# Tuning a helical minibinder against a PqqD family protein

The target was a PqqD family protein from Leptolyngbya, and the sequence used may represent a single domain of it. The binding site lay across a set of strands and their adjoining loops, with hydrophobic and charged side chains close together.

Target sequence: MLKHPQITLTDSLLNQQKYQIADDVLYRQVDTEAILLSISGGAYYSLNETSIYIWDALKNQQPLASAVDRILDEYDVERTQVLTDLQQVLQDLSAYGLISPVNLE

Starting minibinder, 83 residues: MKKKTVAKIIKVMFETLAEIIEALKNEKDENYPKYLKIAEAIINMAKNLFEEYKDEYPELIKEYEKELDKLVEKLEKEIEKNQ

In silico complex, binder last:
């Protein structure tokens, strides 16, 4: 299988889509994990140790690629696995109404 | 979801609710109505979580239902003081 060498497919997708955190989401860290509580949505979600880096990027309006880089710097994991996990976390957060996509414009 | 994760979520809900009950002691706080909304939302989230996991983790849920009842009683007493 061939990919465009100058663009990894997932890095390009990460920079093309932006997200905003829903209103009234509480973040509480417990040990190396965190719990999100959506007051307006009545939803809760658990962030594992690496998913906290993803949340930090969303909260600080940083590129999600920076969260991926930080995870790779600190953990012995493959980039493709990190990108797969990132997409799953974004899907979960969106499904629970904790984030929503932002249109550019 | 794992029993340990369910317990951590409940702990966060209860700690947040306890903090809100403490904040409600200042009846002059301009955020007082917002605190009441947050307390109600957390209580409802906890009850929904209990219903979801009561069959899977019955002893855990039964114990935390008792703790929630105590927190709700504290909340009600605090609201009554401010009438």
């Amino acid at each position: 299988m061939l990919k465009h060498p100058q663009i990894t497919l997932t890095d390009s997708l990460l920079n093309q889509q932006k997200y905003q955190i829903a209103d009234d989401v509480l973040y509480r860290q417990v040990d190396t994990e965190a719990i999100l509580l959506s007051i307006s949505g009545g939803a809760y979600y658990s962030l594992n140790e690496t998913s906290i880096y993803i949340w930090d990027a969303l909260k600080n309006q940083q590129p999600l690629a920076s969260a991926v880089d930080r995870i790779l710097d600190e953990y012995d994991v493959e980039r493709t696995q990190v990108l797969t996990d990132l997409q799953q976390v974004l899907q979960d957060l969106s499904a629970y109404g904790l984030i929503s996509p932002v249109n550019l414009e | 979801m794992k029993k340990k994760t369910v317990a951590k979520i409940i702990k966060v809900m209860f700690e947040t609710l306890a903090e809100i009950i403490e904040a409600l002691k200042n009846e002059k706080d301009e955020n007082y109505p917002k605190y009441l909304k947050i307390a109600e939302a957390i209580i409802n989230m906890a009850k929904n979580l209990f219903e979801e996991y009561k069959d899977e983790y019955p002893e855990l849920i039964k114990e935390y239902e008792k703790e929630l009842d105590k927190l709700v009683e504290k909340l009600e007493k605090e609201i009554e003081k401010n009438q």

On the binder's first helix, I9, V12 and M13 together covered target I35, L37 and Y44, while K8 and E19 formed salt bridges with target E33 and R28, respectively. On the second helix, I38 and A41 met target I39, M45 lay over target G42 and A43, and L49 and E52 engaged target Y44.

All structures, and all verdicts on whether binding rose, fell or held steady, came from computation rather than measurement. Every mutation was made in the binder, starting from the best design so far, called the parent sequence.

## Round 1: K8L and V12I

With K8L and V12I in the first helix, the design was predicted to bind worse. Both new side chains contacted target V30 and I35, but leucine could not keep the lysine's salt bridge to target E33. The extra hydrophobic contact may have been poor compensation for that charge pair.

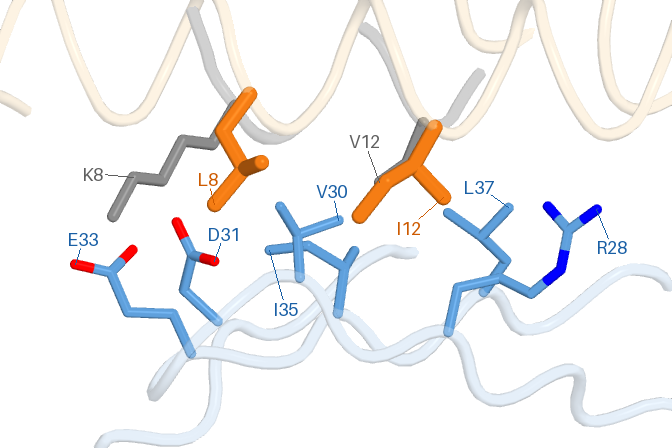
K8L and V12I are shown near target R28, V30, E33 and I35, with old side chains in gray, new ones in orange and target residues in blue. Each close-up shows one of several predicted models, with close polar atoms joined by dashes; the description keeps to bonds found in a majority of the models.

## Round 2: V12I and M45Q

Pairing V12I with M45Q was expected to give a much weaker binder. The variant could not be placed reliably on the target, so its contacts were unknown. Binder M45 had rested against target G42 and A43, small residues that leave a shallow surface, and a polar amide plausibly suited that spot less well.

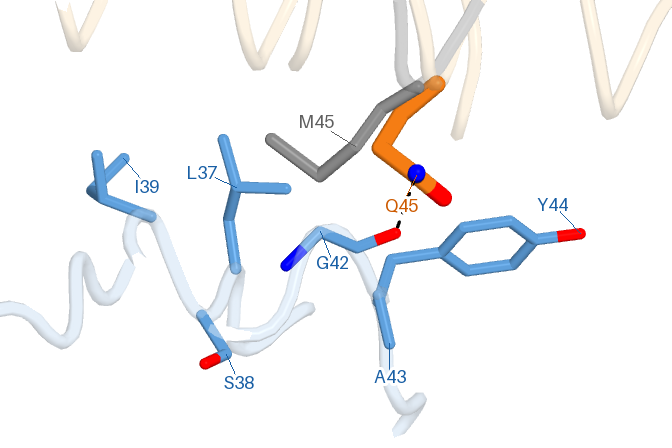
M45Q is shown with target L37, I39, G42, A43 and Y44.

## Round 3: I9E and E19D

Together, I9E and E19D were predicted to be harmful, and no dependable model of the complex emerged. Binder I9 had nestled against target I35 and Y44, where a carboxylate would probably be costly to bury. Shortening binder E19 might also have strained its salt bridge with target R28.

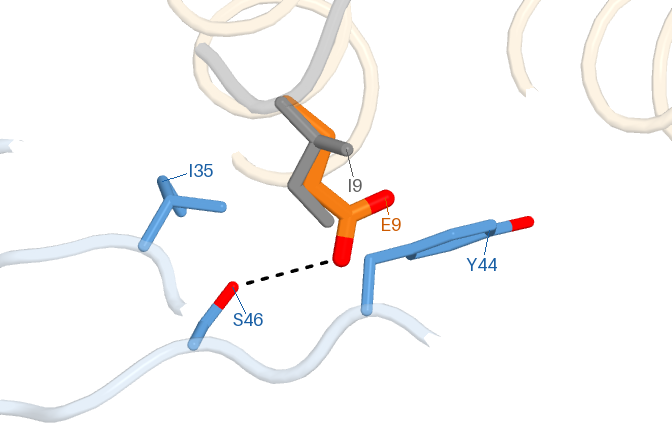
I9E is shown beside target I35, Y44 and S46.

## Round 4: I42E and E52F

The variant carrying I42E and E52F was predicted to bind far worse, and its position on the target was uncertain. In the parent sequence, I42 had grazed target I39 and E52 had hydrogen bonded to target Y44. Phenylalanine cannot make that bond, and a charge at position 42 may have disturbed the binder's own hydrophobic packing.

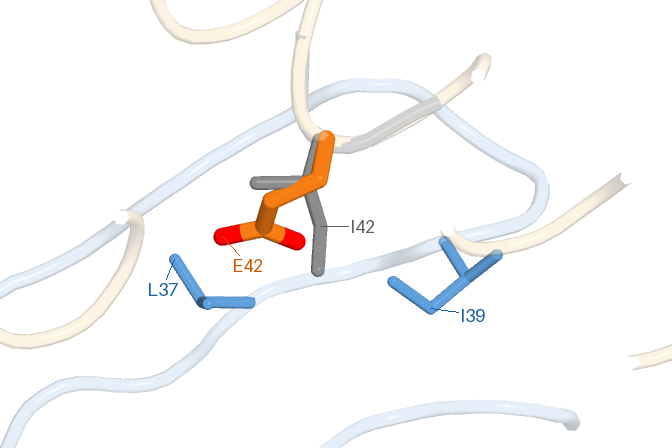
I42E is shown near target L37 and I39, with the variant laid onto the earlier design's pose.

## Round 5: A41S and L49F

A41S and L49F, both in the second helix, were expected to make a weaker binder. Binder A41 had sat against target I39, and binder L49 against target Y44. Without a trustworthy bound structure, either the added hydroxyl beside a hydrophobic residue or crowding by the larger ring remained a possible cause.

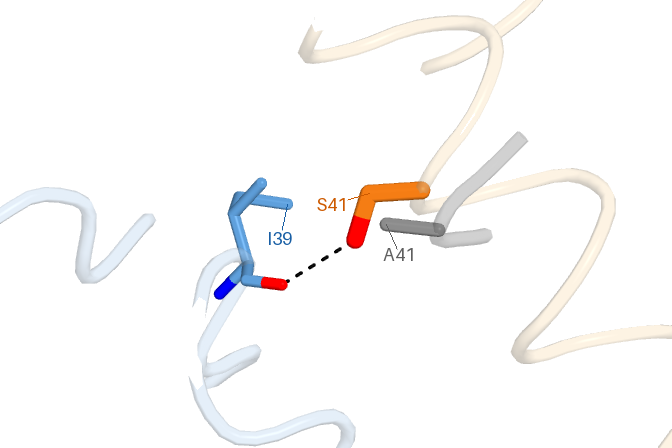
A41S is shown next to target I39.

## Round 6: E52L and Y53A

Combining E52L with Y53A was predicted to be harmless, though it brought no gain and was not kept. The hydrogen bond from binder position 52 to target Y44 gave way to a glancing contact, and position 53 lost its light touch on the same ring. Neither original interaction appeared essential.

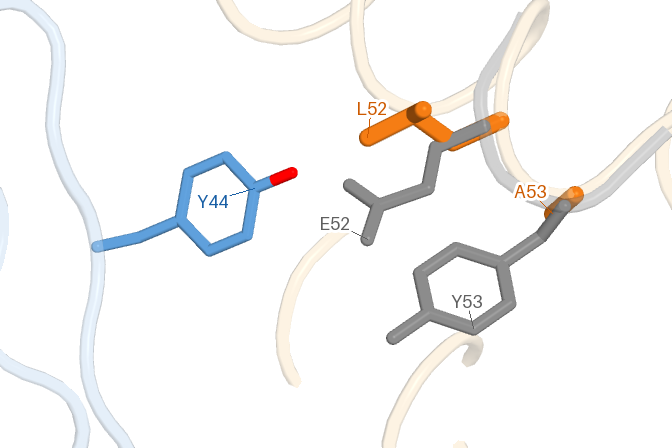
E52L and Y53A are shown around target Y44.

## Round 7: T16L and L49Q

After T16L and L49Q, the design was predicted to bind worse, with no clear binding orientation. Binder T16 had only skimmed target L26, R28 and L37, whereas L49 had leaned on target Y44. Glutamine may have been a poorer partner for that aromatic ring, but its effect could not be separated from that of T16L.

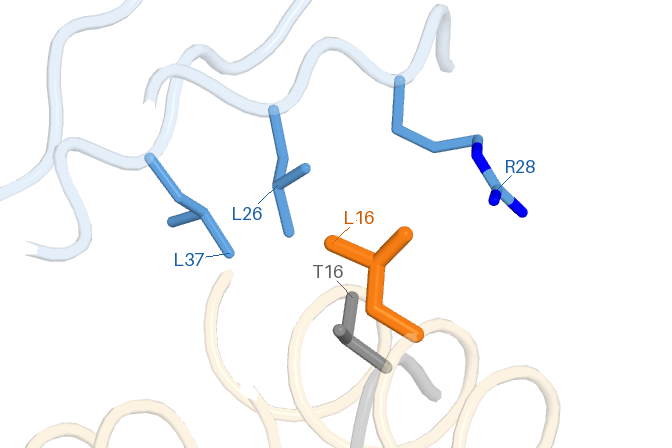
T16L is shown with target L26, R28 and L37.

## Round 8: V12A and E19G

V12A with E19G was expected to leave binding about the same, so the parent sequence stayed. Alanine still reached target R28 and I35, while glycine gave up the salt bridge to R28. Elsewhere, binder I42 gained contact with target I39 and binder M45 with target Y44, which may have offset the loss.

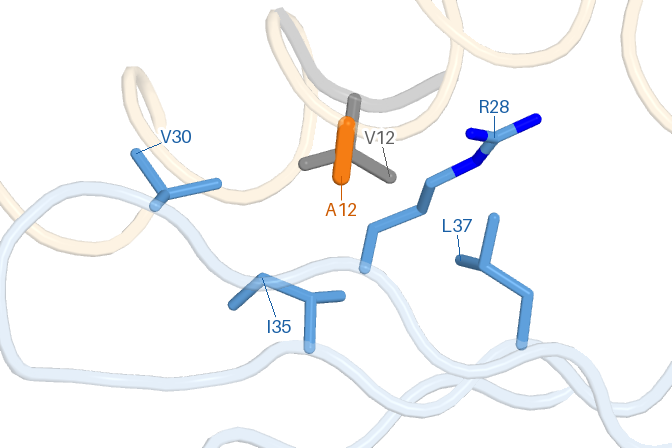
V12A is shown among target R28, V30, I35 and L37.

## Round 9: I9V and K37Y

The design with I9V and K37Y was expected to be a much stronger binder, and it became the parent sequence. Valine preserved the contacts with target I35 and Y44. On the second helix, K37 had made no lasting contact, but the new tyrosine lay against target I39. Binder M1 also gained contact with target Y44.

A broad aromatic ring covering a hydrophobic loop residue offered a reasonable explanation, although neither mutation was tested alone.

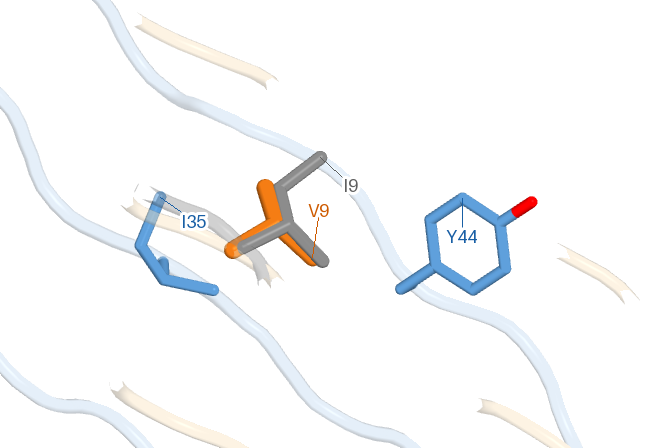
I9V is shown beside target I35 and Y44.

## Round 10: T16L and E52M

On the new parent sequence, T16L and E52M were predicted to be harmful. Leucine made firmer contact with target L26 and R28 than threonine had, but no longer brushed target L37. Methionine lost the hydrogen bond to target Y44 and hardly reached the ring. Since losing that bond had been tolerated in round 6, the contacts did not clearly explain the decline.

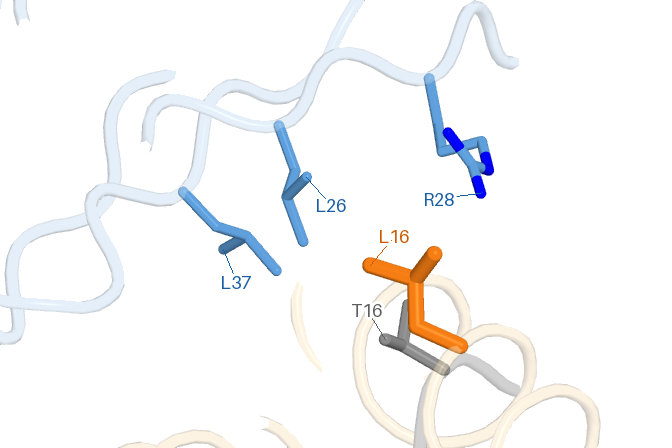
T16L is shown facing target L26, R28 and L37.

## Round 11: V12A and E52L

A variant with V12A and E52L was predicted to bind about as well as the parent sequence, and was not carried forward. Alanine kept target R28 and I35 but lost L37, leucine gave up the hydrogen bond to target Y44, and binder I42 settled against target I39. As in rounds 6 and 8, both positions seemed to have some latitude.

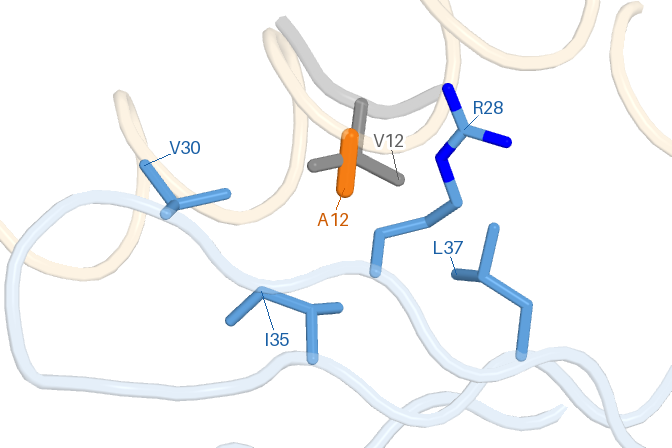
V12A is shown near target R28, V30, I35 and L37.

## Round 12: T16F and N44R

With T16F and N44R, the design was predicted to bind better and took over as the parent sequence. Where threonine had made only marginal contact, phenylalanine spread across target L26, Y27, R28 and L37, although binder V12 lost its contact with L37.

Binder position 44 had no persistent target contact before or after. The ring was therefore the likelier contributor, perhaps by covering the leucines and the arginine's aliphatic stem, but an indirect effect of N44R could not be excluded.

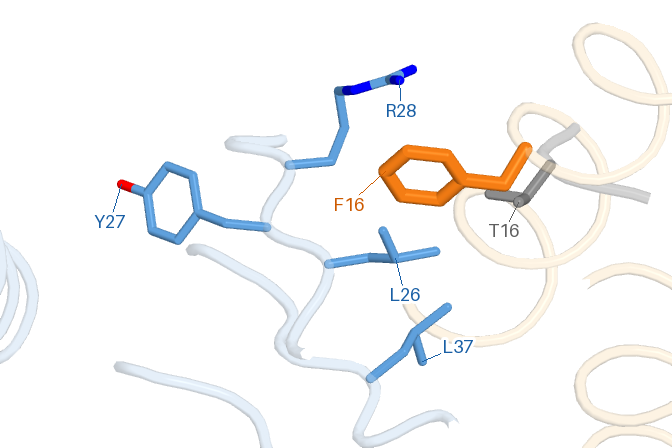
T16F is shown with target L26, Y27, R28 and L37.

## Round 13: E19D and K34F

E19D plus K34F was expected to yield a weaker binder. Aspartate retained the salt bridge to target R28, and binder position 34 made no steady contact as either residue, so the contacts left the result unexplained. Aspartate's low helix propensity or the loss of a soluble lysine could have mattered.

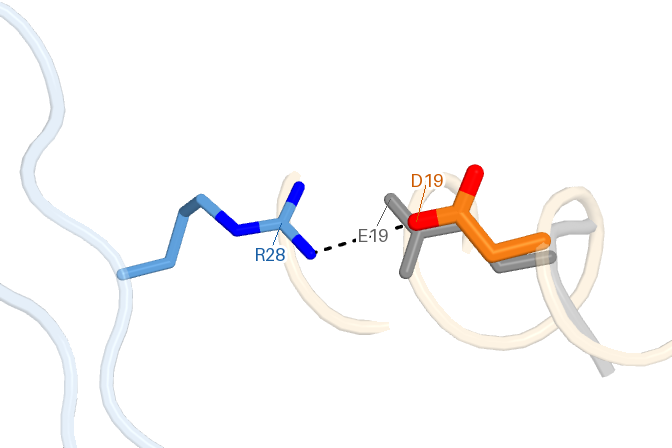
E19D is shown next to target R28.

## Round 14: T5R and K34F

Introducing T5R alongside K34F was predicted to be harmful. Binder T5 had lightly touched target E33 and S46, and arginine turned these into a salt bridge and a closer contact, respectively. F34 again found no stable partner. Meanwhile, binder I38 and A41 lost target I39, and binder M45 lost target A43, suggesting that losses along the second helix outweighed the new charge pair.

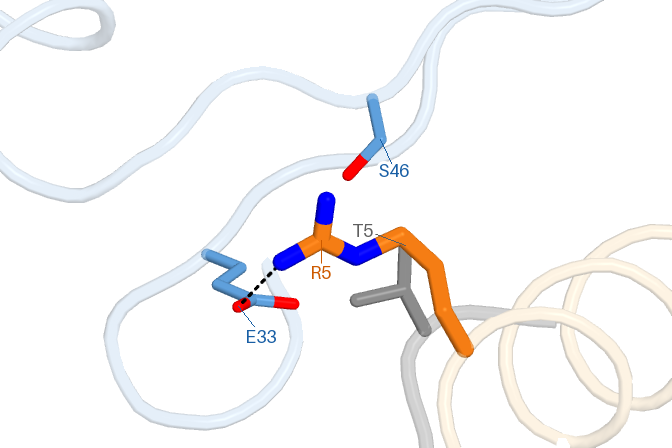
T5R is shown beside target E33 and S46.

## Round 15: M13L and M45W

The M13L and M45W variant was predicted to bind far worse, and no convincing bound arrangement was found. Binder M13 had bridged target L37 and Y44, while M45 by now contacted target L37, I39, G42 and A43. Methionine is slender and flexible, so a branched leucine or a bulky tryptophan may have been unable to fit the same spaces.

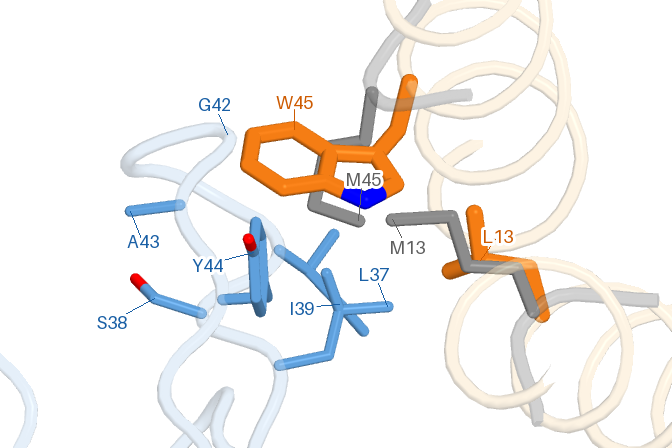
M45W and M13L are shown with target L37, I39, G42, A43 and Y44.

## Round 16: F16L and I42E

F16L combined with I42E was expected to be a much weaker binder, and its placement was unresolved. Leucine removed the ring that had covered target L26 through R28 and L37. Binder I42 had been only at the fringe of target L26 and I39, yet both variants containing I42E fell sharply, consistent with a need for a nonpolar residue there.

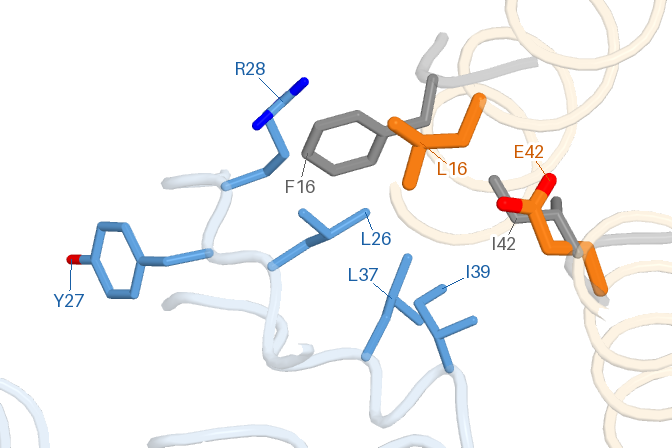
F16L and I42E are shown near target L26, Y27, R28, L37 and I39.

## Round 17: E19H and L49I

E19H and L49I were predicted to be very harmful. Histidine replaced the salt bridge to target R28 with a faint contact. Isoleucine still met target Y44, but binder M45 lost target A43. Because the salt bridge had been dispensable in round 8, a packing shift caused by the beta-branched isoleucine was a possibility, though the contacts did not fully account for so large a drop.

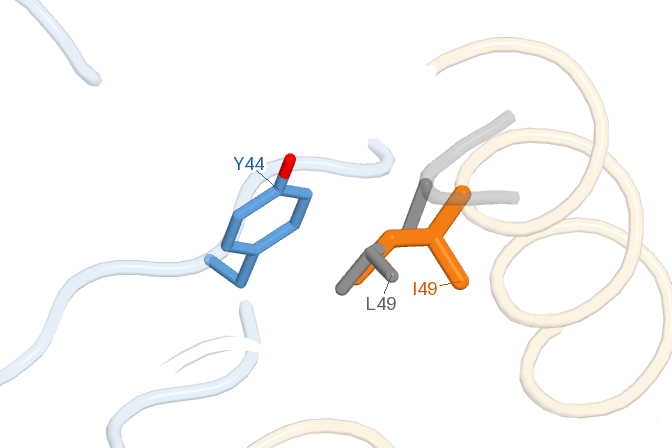
L49I is shown beside target Y44.

## Round 18: F16M and M45F

With F16M and M45F, the design was predicted to bind much worse, and the model was too uncertain to assign contacts. The swap took an aromatic ring away from target L26, Y27 and R28 and put one at the position facing target G42 and A43. Both residues stayed hydrophobic, which suggested that shape mattered at one or both sites.

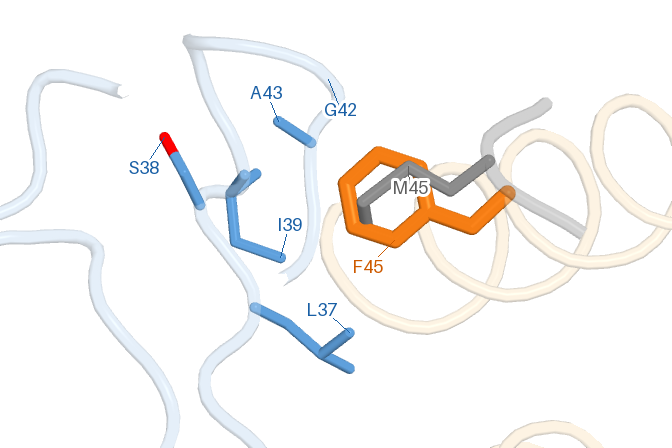
M45F is shown with target L37, S38, I39, G42 and A43.

## The resulting design

The best design overall was the parent sequence from round 12, carrying I9V, T16F, K37Y and N44R. It was predicted to bind far better than the starting design, and its interface was modelled with confidence. That model also included salt bridges from binder K8 to target D31 and from binder E15 to target R28.

Final sequence: MKKKTVAKVIKVMFEFLAEIIEALKNEKDENYPKYLYIAEAIIRMAKNLFEEYKDEYPELIKEYEKELDKLVEKLEKEIEKNQ

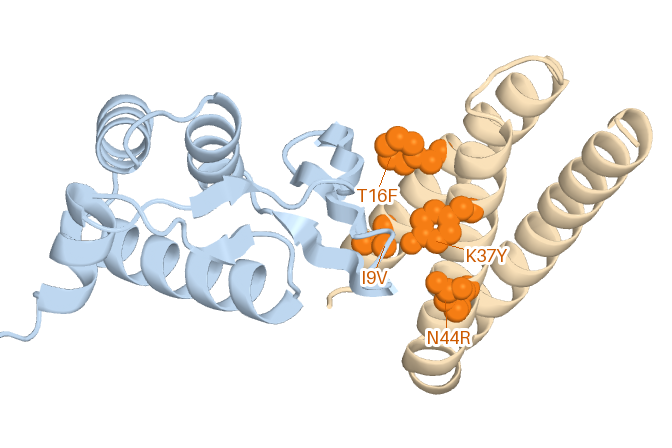
The whole final complex is shown with the target in pale blue, the binder in pale orange and the side chains that differ from the start as orange spheres.

## What this target wants from a binder

The predictions favored a closely fitted hydrophobic face built from two helices. On the first, that meant valine at 9 and methionine at 13 over target I35, L37 and Y44, a small nonpolar residue at 12, and an aromatic ring at 16 across target L26 through R28. On the second, it meant Y37, I38 and A41 around target I39, a flexible methionine at 45 over target G42 and A43, and leucine at 49 against target Y44.

Around that face, the favored design had binder K8 opposite target D31 and E33, and glutamates near target R28. Binder E52 could give way to leucine, while results at binder position 19 were mixed.

The predictions went against variants with acidic residues at binder positions 9 or 42, glutamine or aromatic residues at 45, phenylalanine at 34, or any tested replacement of L49. Because mutations always came in pairs, these preferences for individual positions remained inferences.